Student: What is the starting design, and how does it sit on its target?

Tutor: It is a 92-residue minibinder for a DUF1311 domain-containing protein from Acinetobacter, and the predictions find no dependable way to seat it there. All structures and binding outcomes here come from computation, not measurement.

Student: Here are the sequences.

Target: MKKFLISFLVSCPIIAYADYSTYFNKCSDESTGITSEILDCIGLEIDYQDDRLNKAYKKLQQQLTKSEKLKLRDEQRAWIKTRDRNVNQIYKTQDGTRADINGRSLYLELTMKQANKLERRIK

Starting binder: MSKKEEIKEEIKKLREEIKELLEKLEENPDDEDIAFKLFMKLVRANRYYRELKGEKPETPKFLKEIVGAPHVGKGIDEDAIKEIKKFLEELE

The two are predicted to dock like this:
């Protein structure tokens, strides 16, 4: 079943939800199923989404009062602990290549979603 | 053959493949398939290089910029090619 984004210009606000990068999507689609290729795709996308999240965090801070900056910092610290605990649980319960893919994929997904969340708060 | 020696051999192969792809890209700068293949070889070479060093090197800035580029009708620009050539020298 073929699904087009039929209403690109009409239904979507200018602030689009950021998904994975164009290169990550192409990398994922064109990977031959070889584990090292999949891990390469995920690894670089992690670095991209980490940079994106940090940029959004700094930009959001510039718009906040002192007390709101402290609240954001505490929220982000708590989020990091939760992300890392969830990722570590995968490494504790899975082994080898499967653990690497699943753990790094979860890290990537959680980081991308957090970047989206912070970006939506920026005026 | 040790794990480090295997990685060194893979880097050697990737250096040659990257050089070949750069030549093809210079002949056809807007070829998206060549640019994508070059990008994938660079990503793999960077991962092997980081593993070989045992350090925590940052992903090179030029690779992050290529990942963030949202267009499909352009290859890798001239500034990126210069950075790729510098990266190739570091792999030696």
């Amino acid at each position: 079943m073929k699904k087009f984004l039929i209403s690109f210009l009409v239904s979507c606000p200018i602030i689009a939800y950021a998904d994975y990068s164009t290169y990550f999507n192409k990398c994922s689609d064109e990977s031959t199923g070889i584990t090292s290729e999949i891990l390469d795709c995920i690894g670089l996308e992690i670095d991209y989404q980490d940079d994106r999240l940090n940029k959004a965090y700094k930009k959001l801070q510039q718009q906040l009062t002192k007390s709101e900056k402290l609240k954001l910092r505490d929220e982000q610290r708590a989020w990091i602990k939760t992300r890392d605990r969830n990722v570590n649980q995968i490494y504790k319960t899975q082994d080898g290549t499967r653990a690497d893919i699943n753990g790094r994929s979860l890290y990537l997904e959680l980081t991308m979603k957090q970047a989206n969340k912070l970006e939506r708060r920026i005026k | 053959m040790s794990k480090k020696e295997e990685i060194k051999e893979e880097i050697k192969k990737l250096r040659e493949e990257i050089k070949e792809l750069l030549e093809k890209l210079e002949e056809n700068p807007d070829d998206e398939d060549i640019a994508f293949k070059l990008f994938m070889k660079l990503v793999r070479a960077n991962r092997y290089y980081r593993e070989l060093k045992g350090e925590k090197p940052e992903t090179p800035k030029f690779l992050k910029e290529i990942v963030g580029a949202p267009h499909v009708g352009k290859g890798i620009d001239e500034d990126a090619i210069k950075e790729i050539k510098k990266f190739l020298e570091e792999l030696e």

Would swapping the starting design for the R47N variant improve our hit?

Tutor: No, it is predicted to be a lateral change. Asn47, in the binder's second helix, hydrogen-bonds to target Asp40, but the original arginine has no settled contacts to compare. The starting design remains the running best.

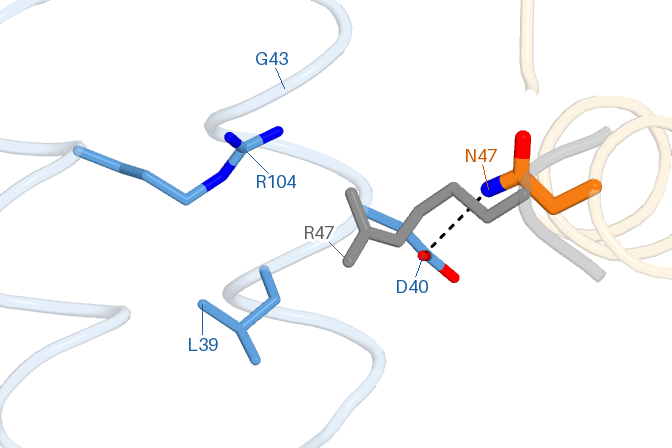
R47N near target Leu39, Asp40, Gly43 and Arg104, with the old side chain gray, the new one orange and target residues blue. Throughout, dashed lines are the polar contacts of just the one model drawn; some don't hold up in repeat predictions, and the text doesn't count them.

Student: In which direction does A69P shift affinity?

Tutor: Downward; predicted affinity drops. Proline restricts the backbone of this binder loop, but neither version docks convincingly, so contacts cannot explain the loss.

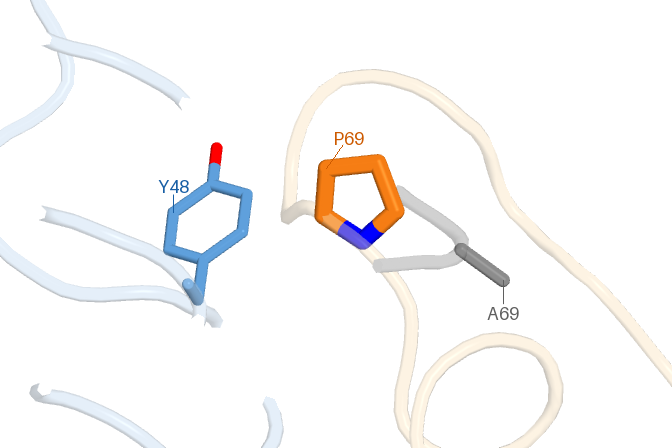
A69P near target Tyr48, with the old binder laid onto the new pose.

Student: With K64E, would the complex be more or less stable?

Tutor: Less stable, as modelled. This replacement turns a positive charge in the binder's third helix negative, which might suit an acidic target poorly. The placement stays uncertain, so that is only a guess.

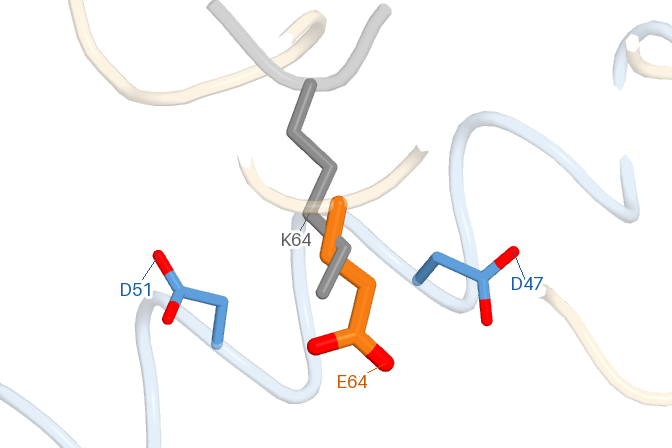
K64E with target Asp47 and Asp51.

Student: Weaker or stronger: the binder with G68P?

Tutor: Weaker, by prediction. Proline lacks the backbone hydrogen that helices normally use and may strain the end of the third helix. Again, there is no reliable interface to inspect.

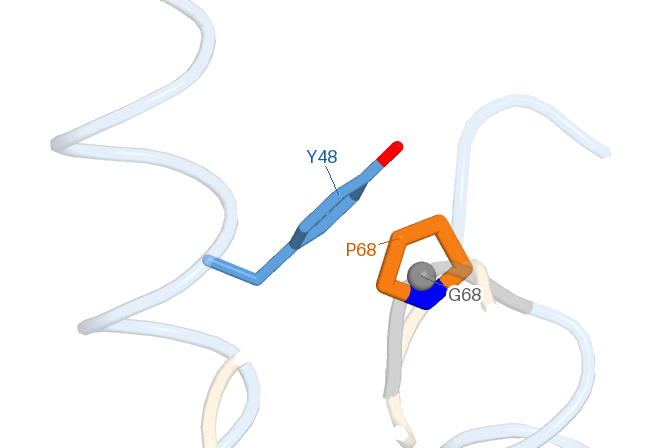
G68P beside target Tyr48.

Student: If the F39M variant were made, would it lose grip on the target?

Tutor: No, its grip is expected to tighten. The binder now settles into a defined position, with Met39 of its second helix against target Tyr23. A flexible, greasy chain may fit beside that ring more easily than a rigid phenylalanine. This becomes the running best.

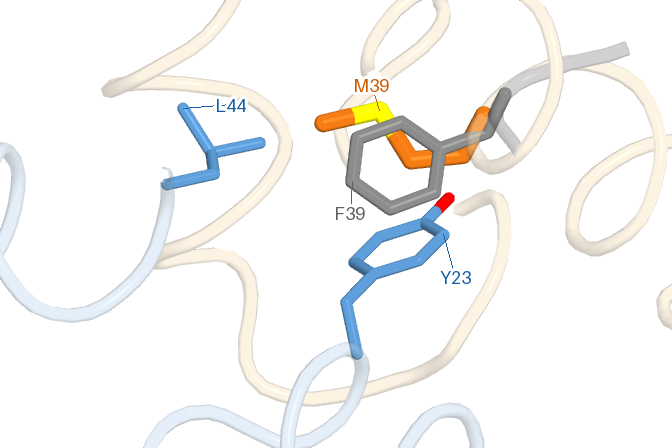
F39M with target Tyr23 and Leu44.

Student: Would swapping the running best for the K64F variant improve our hit?

Tutor: No, it is a predicted setback. Binder Lys64 lies along target Asp47, Tyr48 and Asp51 and forms a salt bridge with Asp51. Phenylalanine touches the same residues but cannot pair with the charge. Backbone hydrogen bonds from binder Val67 and Pro70 to target Ser21 and Thr22 also disappear, although binder Met40 reaches target Tyr23. The lost polar links may be the cost, and lysine stays.

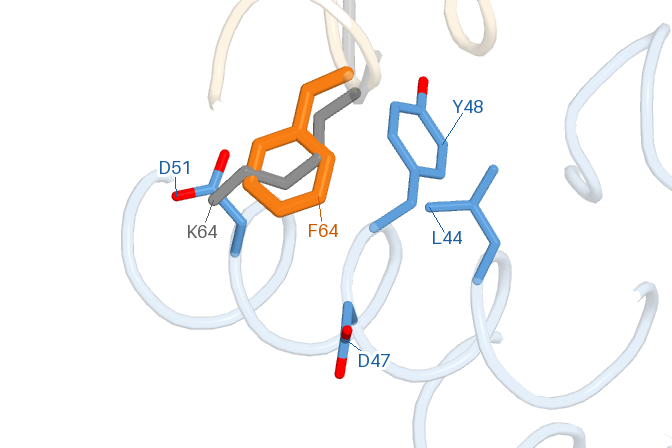
K64F among target Leu44, Asp47, Tyr48 and Asp51.

Student: Which way does F36Y+T59D+V67K move affinity?

Tutor: Steeply downward in the prediction, and the binder loses its defined placement. In the running best, Phe36 rests against target Tyr23, Lys26, Cys27 and Glu30, loop residue Thr59 hydrogen-bonds to target Asp47, and Val67 touches target Leu44 and Tyr48. An added hydroxyl, an acid facing an acid, or a charge in a greasy spot could each hurt, but this step cannot separate them.

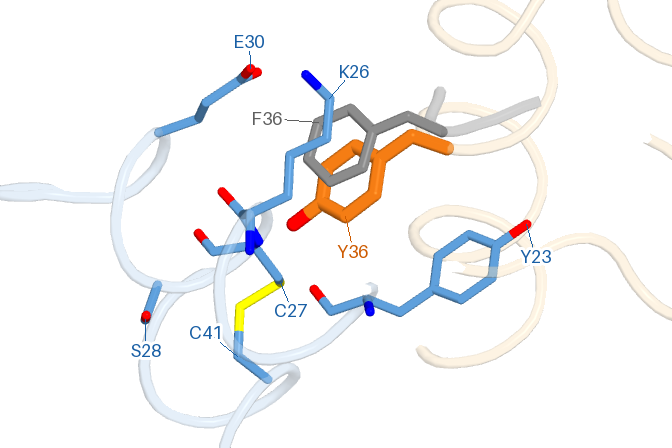
F36Y near target Tyr23, Lys26, Cys27 and Glu30, with the variant laid onto the earlier design's pose.

Student: Would A69K make the complex more or less stable?

Tutor: About equally stable, the model suggests. Binder Ala69 only grazes target Thr22, and lysine finds no lasting partner. Binder Arg47 and Lys64 shed some packing at little apparent cost. The running best keeps alanine.

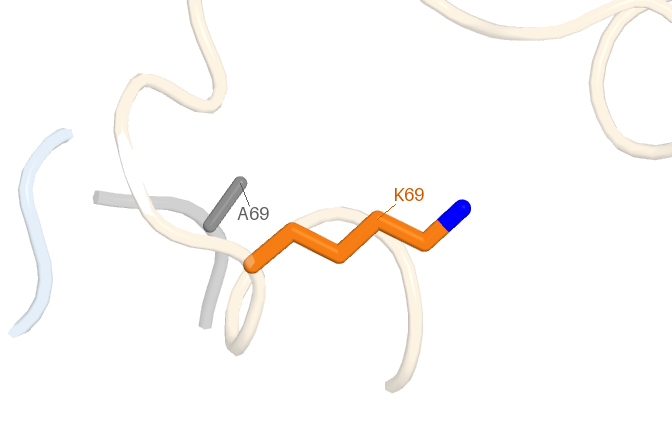
A69K, with no target residue close enough to be drawn.

Student: Is the binder with F36I weaker or stronger?

Tutor: Neither, as predicted. Isoleucine keeps target Tyr23 and Lys26 but no longer reaches Cys27 or Glu30. Binder Glu32 gains a salt bridge to target Lys26, while binder Arg50 loses one to target Asp47. Another hydrophobic side chain seems adequate here, though Phe36 stays.

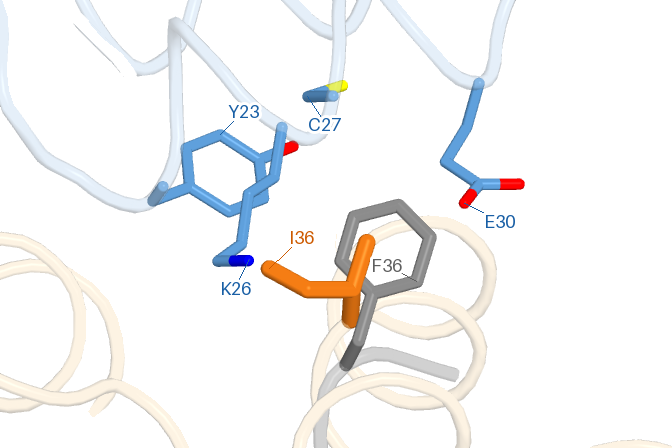
F36I against target Tyr23, Lys26, Cys27 and Glu30.

Student: Would the A35R variant lose grip?

Tutor: Yes, its modelled grip loosens, so it is set aside. Neither residue at this second-helix position holds a steady contact with the target. Binder Arg47 and Lys64 lose packing, but they do so with A69K too, so the contacts leave the drop unexplained.

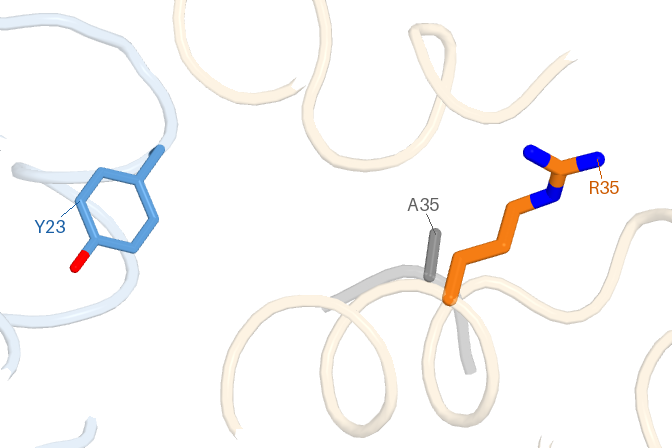
A35R near target Tyr23.

Student: Would the K64G variant be an improvement on the running best?

Tutor: No, the prediction is a large setback, with no trustworthy docking left. Glycine removes both the salt bridge to target Asp51 and the packing along Asp47 and Tyr48, and it may loosen the binder's helix. Phenylalanine keeps the packing and suffers less, which suggests that bulk matters here.

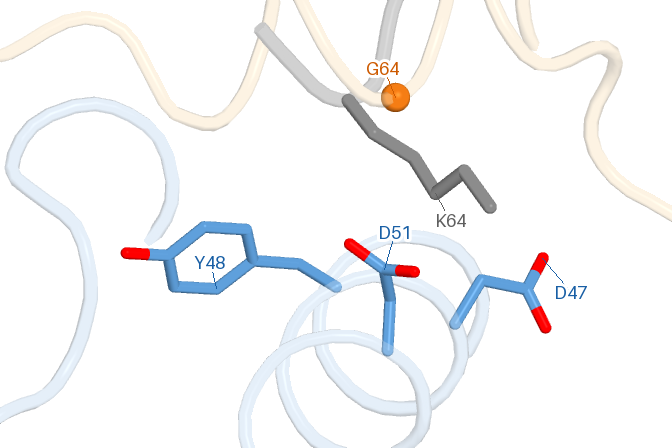
K64G with target Asp47, Tyr48 and Asp51.

Student: In which direction does R44T shift affinity?

Tutor: Upward; affinity likely rises in the model. In the second helix, binder Arg44 lies against target Asp40 and forms a salt bridge with it, whereas threonine offers a hydrogen bond. Binder Asp33 now pairs with target Lys26, despite nearing Glu30, and binder Met39 reaches target Leu44. Some contacts go, including binder Arg50's bridge to target Asp47. The gain may reflect this reseating more than threonine's own bond. R44T joins the running best.

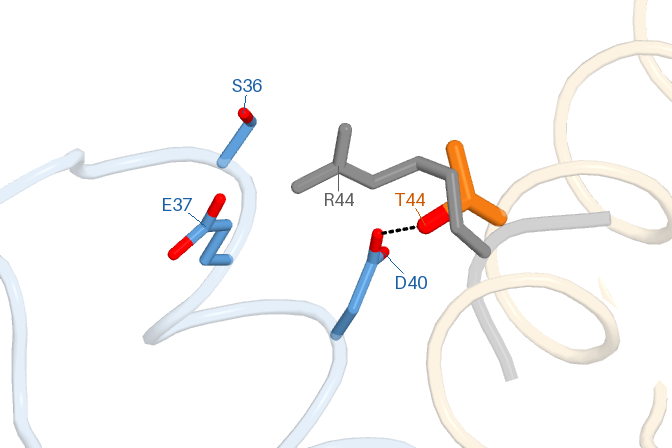
R44T with target Ser36, Glu37 and Asp40.

Student: If E58D went in, would the complex be more or less stable?

Tutor: About equally stable, by prediction. Binder Glu58, in a loop, just brushes target Asp47. Aspartate puts its negative charge near that acid, and binder Met40 slips off target Asp40, yet neither seems to matter much. We keep glutamate.

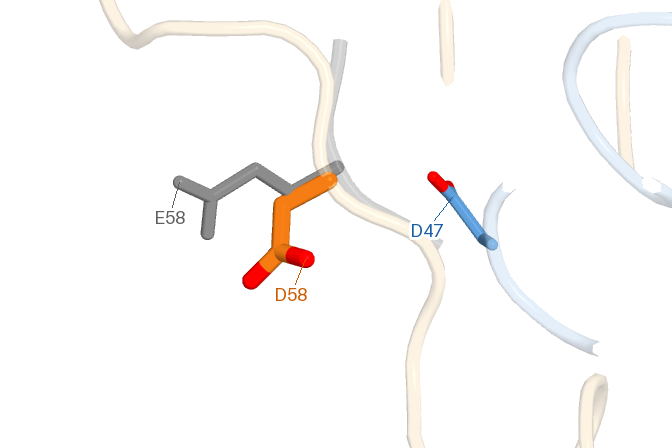
E58D beside target Asp47.

Student: Weaker or stronger: the binder with V67A?

Tutor: Much stronger, as computed. Valine, in the third helix, presses its side chain against target Leu44 and Tyr48. With alanine, the binder's backbone hydrogen-bonds directly to the backbone of target Thr22 and Tyr23, so the smaller residue probably lets the chains draw closer. Binder Val43 gains target Tyr23, binder Met40 meets target Glu37, and binder Arg50 regains its bridge, while the new contacts of binder Asp33 and Met39 fade. V67A is carried forward.

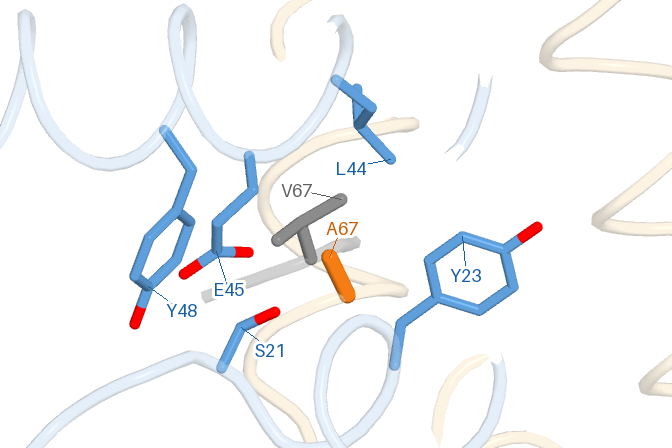
V67A among target Ser21, Tyr23, Leu44, Glu45 and Tyr48.

Student: Would the F36R variant lose its hold on the target?

Tutor: Yes, its predicted hold loosens greatly. Arginine makes a salt bridge with target Glu30 and still touches Lys26, but abandons Tyr23 and Cys27. Since isoleucine keeps Tyr23 and is tolerated, hydrophobic cover of that ring appears to be worth more than the new charge pair. Binder Phe36 stays.

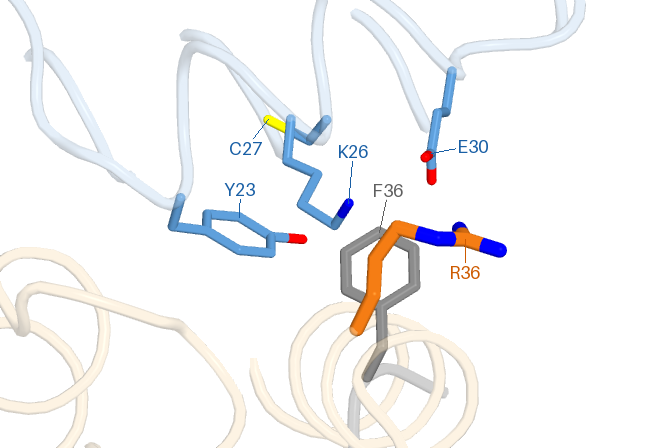
F36R with target Tyr23, Lys26, Cys27 and Glu30.

Student: Would swapping the running best for M40K+T44R+K64F improve our hit?

Tutor: Yes, it is a predicted improvement, and it becomes the running best. Binder Lys40 forms a salt bridge with target Glu37, which methionine merely touches. The restored binder Arg44 trades threonine's hydrogen bond for a bridge to target Asp40 and a hydrogen bond to Ser36. Binder Phe64 keeps lysine's packing and again gives up the bridge to target Asp51, but this time binder Lys61 supplies one. Binder Leu63 and Ala67 also gain target Leu44 and Tyr48, respectively.

That handover may be why phenylalanine is acceptable here after hurting on its own. No single replacement can take the credit, however, and the earlier results at binder positions 44 and 64 suggest that much depends on their surroundings.

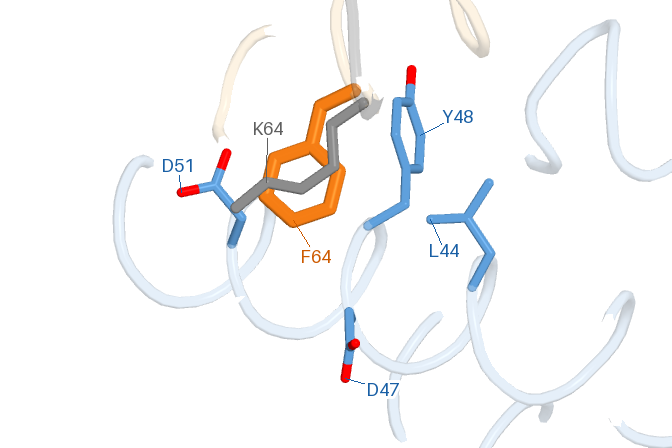
K64F with target Leu44, Asp47, Tyr48 and Asp51.

Student: Which way does F36R+M39H+R44K move affinity?

Tutor: Far downward in the model, which can no longer place the binder with confidence. Binder Phe36 and Met39 both cover target Tyr23, and both become more polar. Lysine keeps binder Arg44's charge but has fewer ways to hydrogen-bond around target Ser36 and Asp40. F36R is damaging alone and is a likely contributor, but the other replacements cannot be judged separately. None is kept.

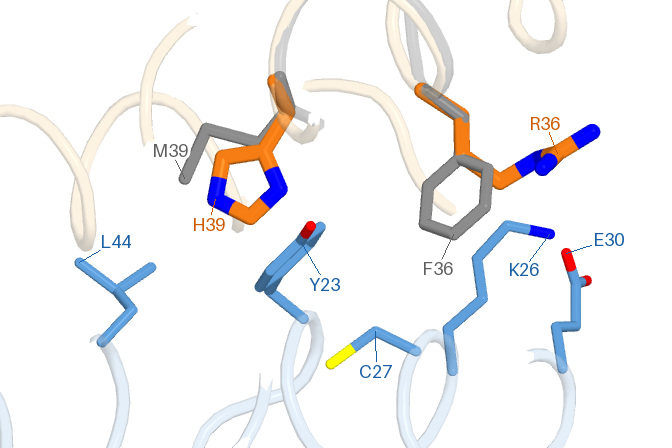
F36R and M39H near target Tyr23, Lys26, Cys27, Glu30 and Leu44, with the variant laid onto the earlier design's pose.

Student: Which design comes out best overall?

Tutor: The one carrying F39M+M40K+K64F+V67A, with binder position 44 back at its original arginine. It is predicted to bind far better than the start, through a confidently modelled interface.

Final binder: MSKKEEIKEEIKKLREEIKELLEKLEENPDDEDIAFKLMKKLVRANRYYRELKGEKPETPKFLFEIAGAPHVGKGIDEDAIKEIKKFLEELE

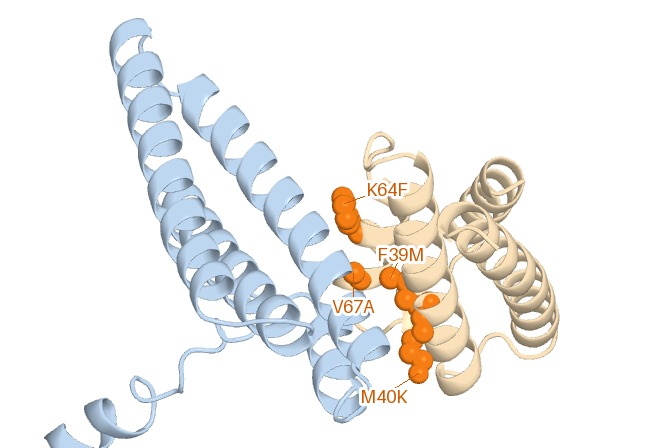
The whole final complex, with the target pale blue, the binder pale orange and side chains that differ from the start as orange spheres.

Student: What does this target want from a binder?

Tutor: The predictions favor hydrophobic cover for target Tyr23 and Leu44, supplied by binder Phe36, Met39, Val43 and Leu63. Isoleucine also serves at binder position 36, and methionine does better than phenylalanine at 39.

Along the target's acidic stretch, they favor positive partners: binder Lys40 for target Glu37, binder Arg44 and Arg47 for target Asp40, binder Arg50 for target Asp47, and binder Lys61 for target Asp51. Binder Thr59 adds a hydrogen bond to target Asp47. Not every bridge is essential, since threonine at binder position 44 does well in an earlier setting.

Binder position 64 seems to need a substantial side chain against target Tyr48, either lysine or, perhaps only when a neighbor pairs with target Asp51, phenylalanine. Position 67 does best small, with the binder's backbone there and at Ala69 bonding to the target around Thr22 and Tyr23.

The predictions discourage arginine at binder positions 35 and 36, glycine or glutamate at 64 and, on evidence from the poorly placed start alone, proline at 68 or 69. Above all, they warn against uncovering target Tyr23 to gain a salt bridge.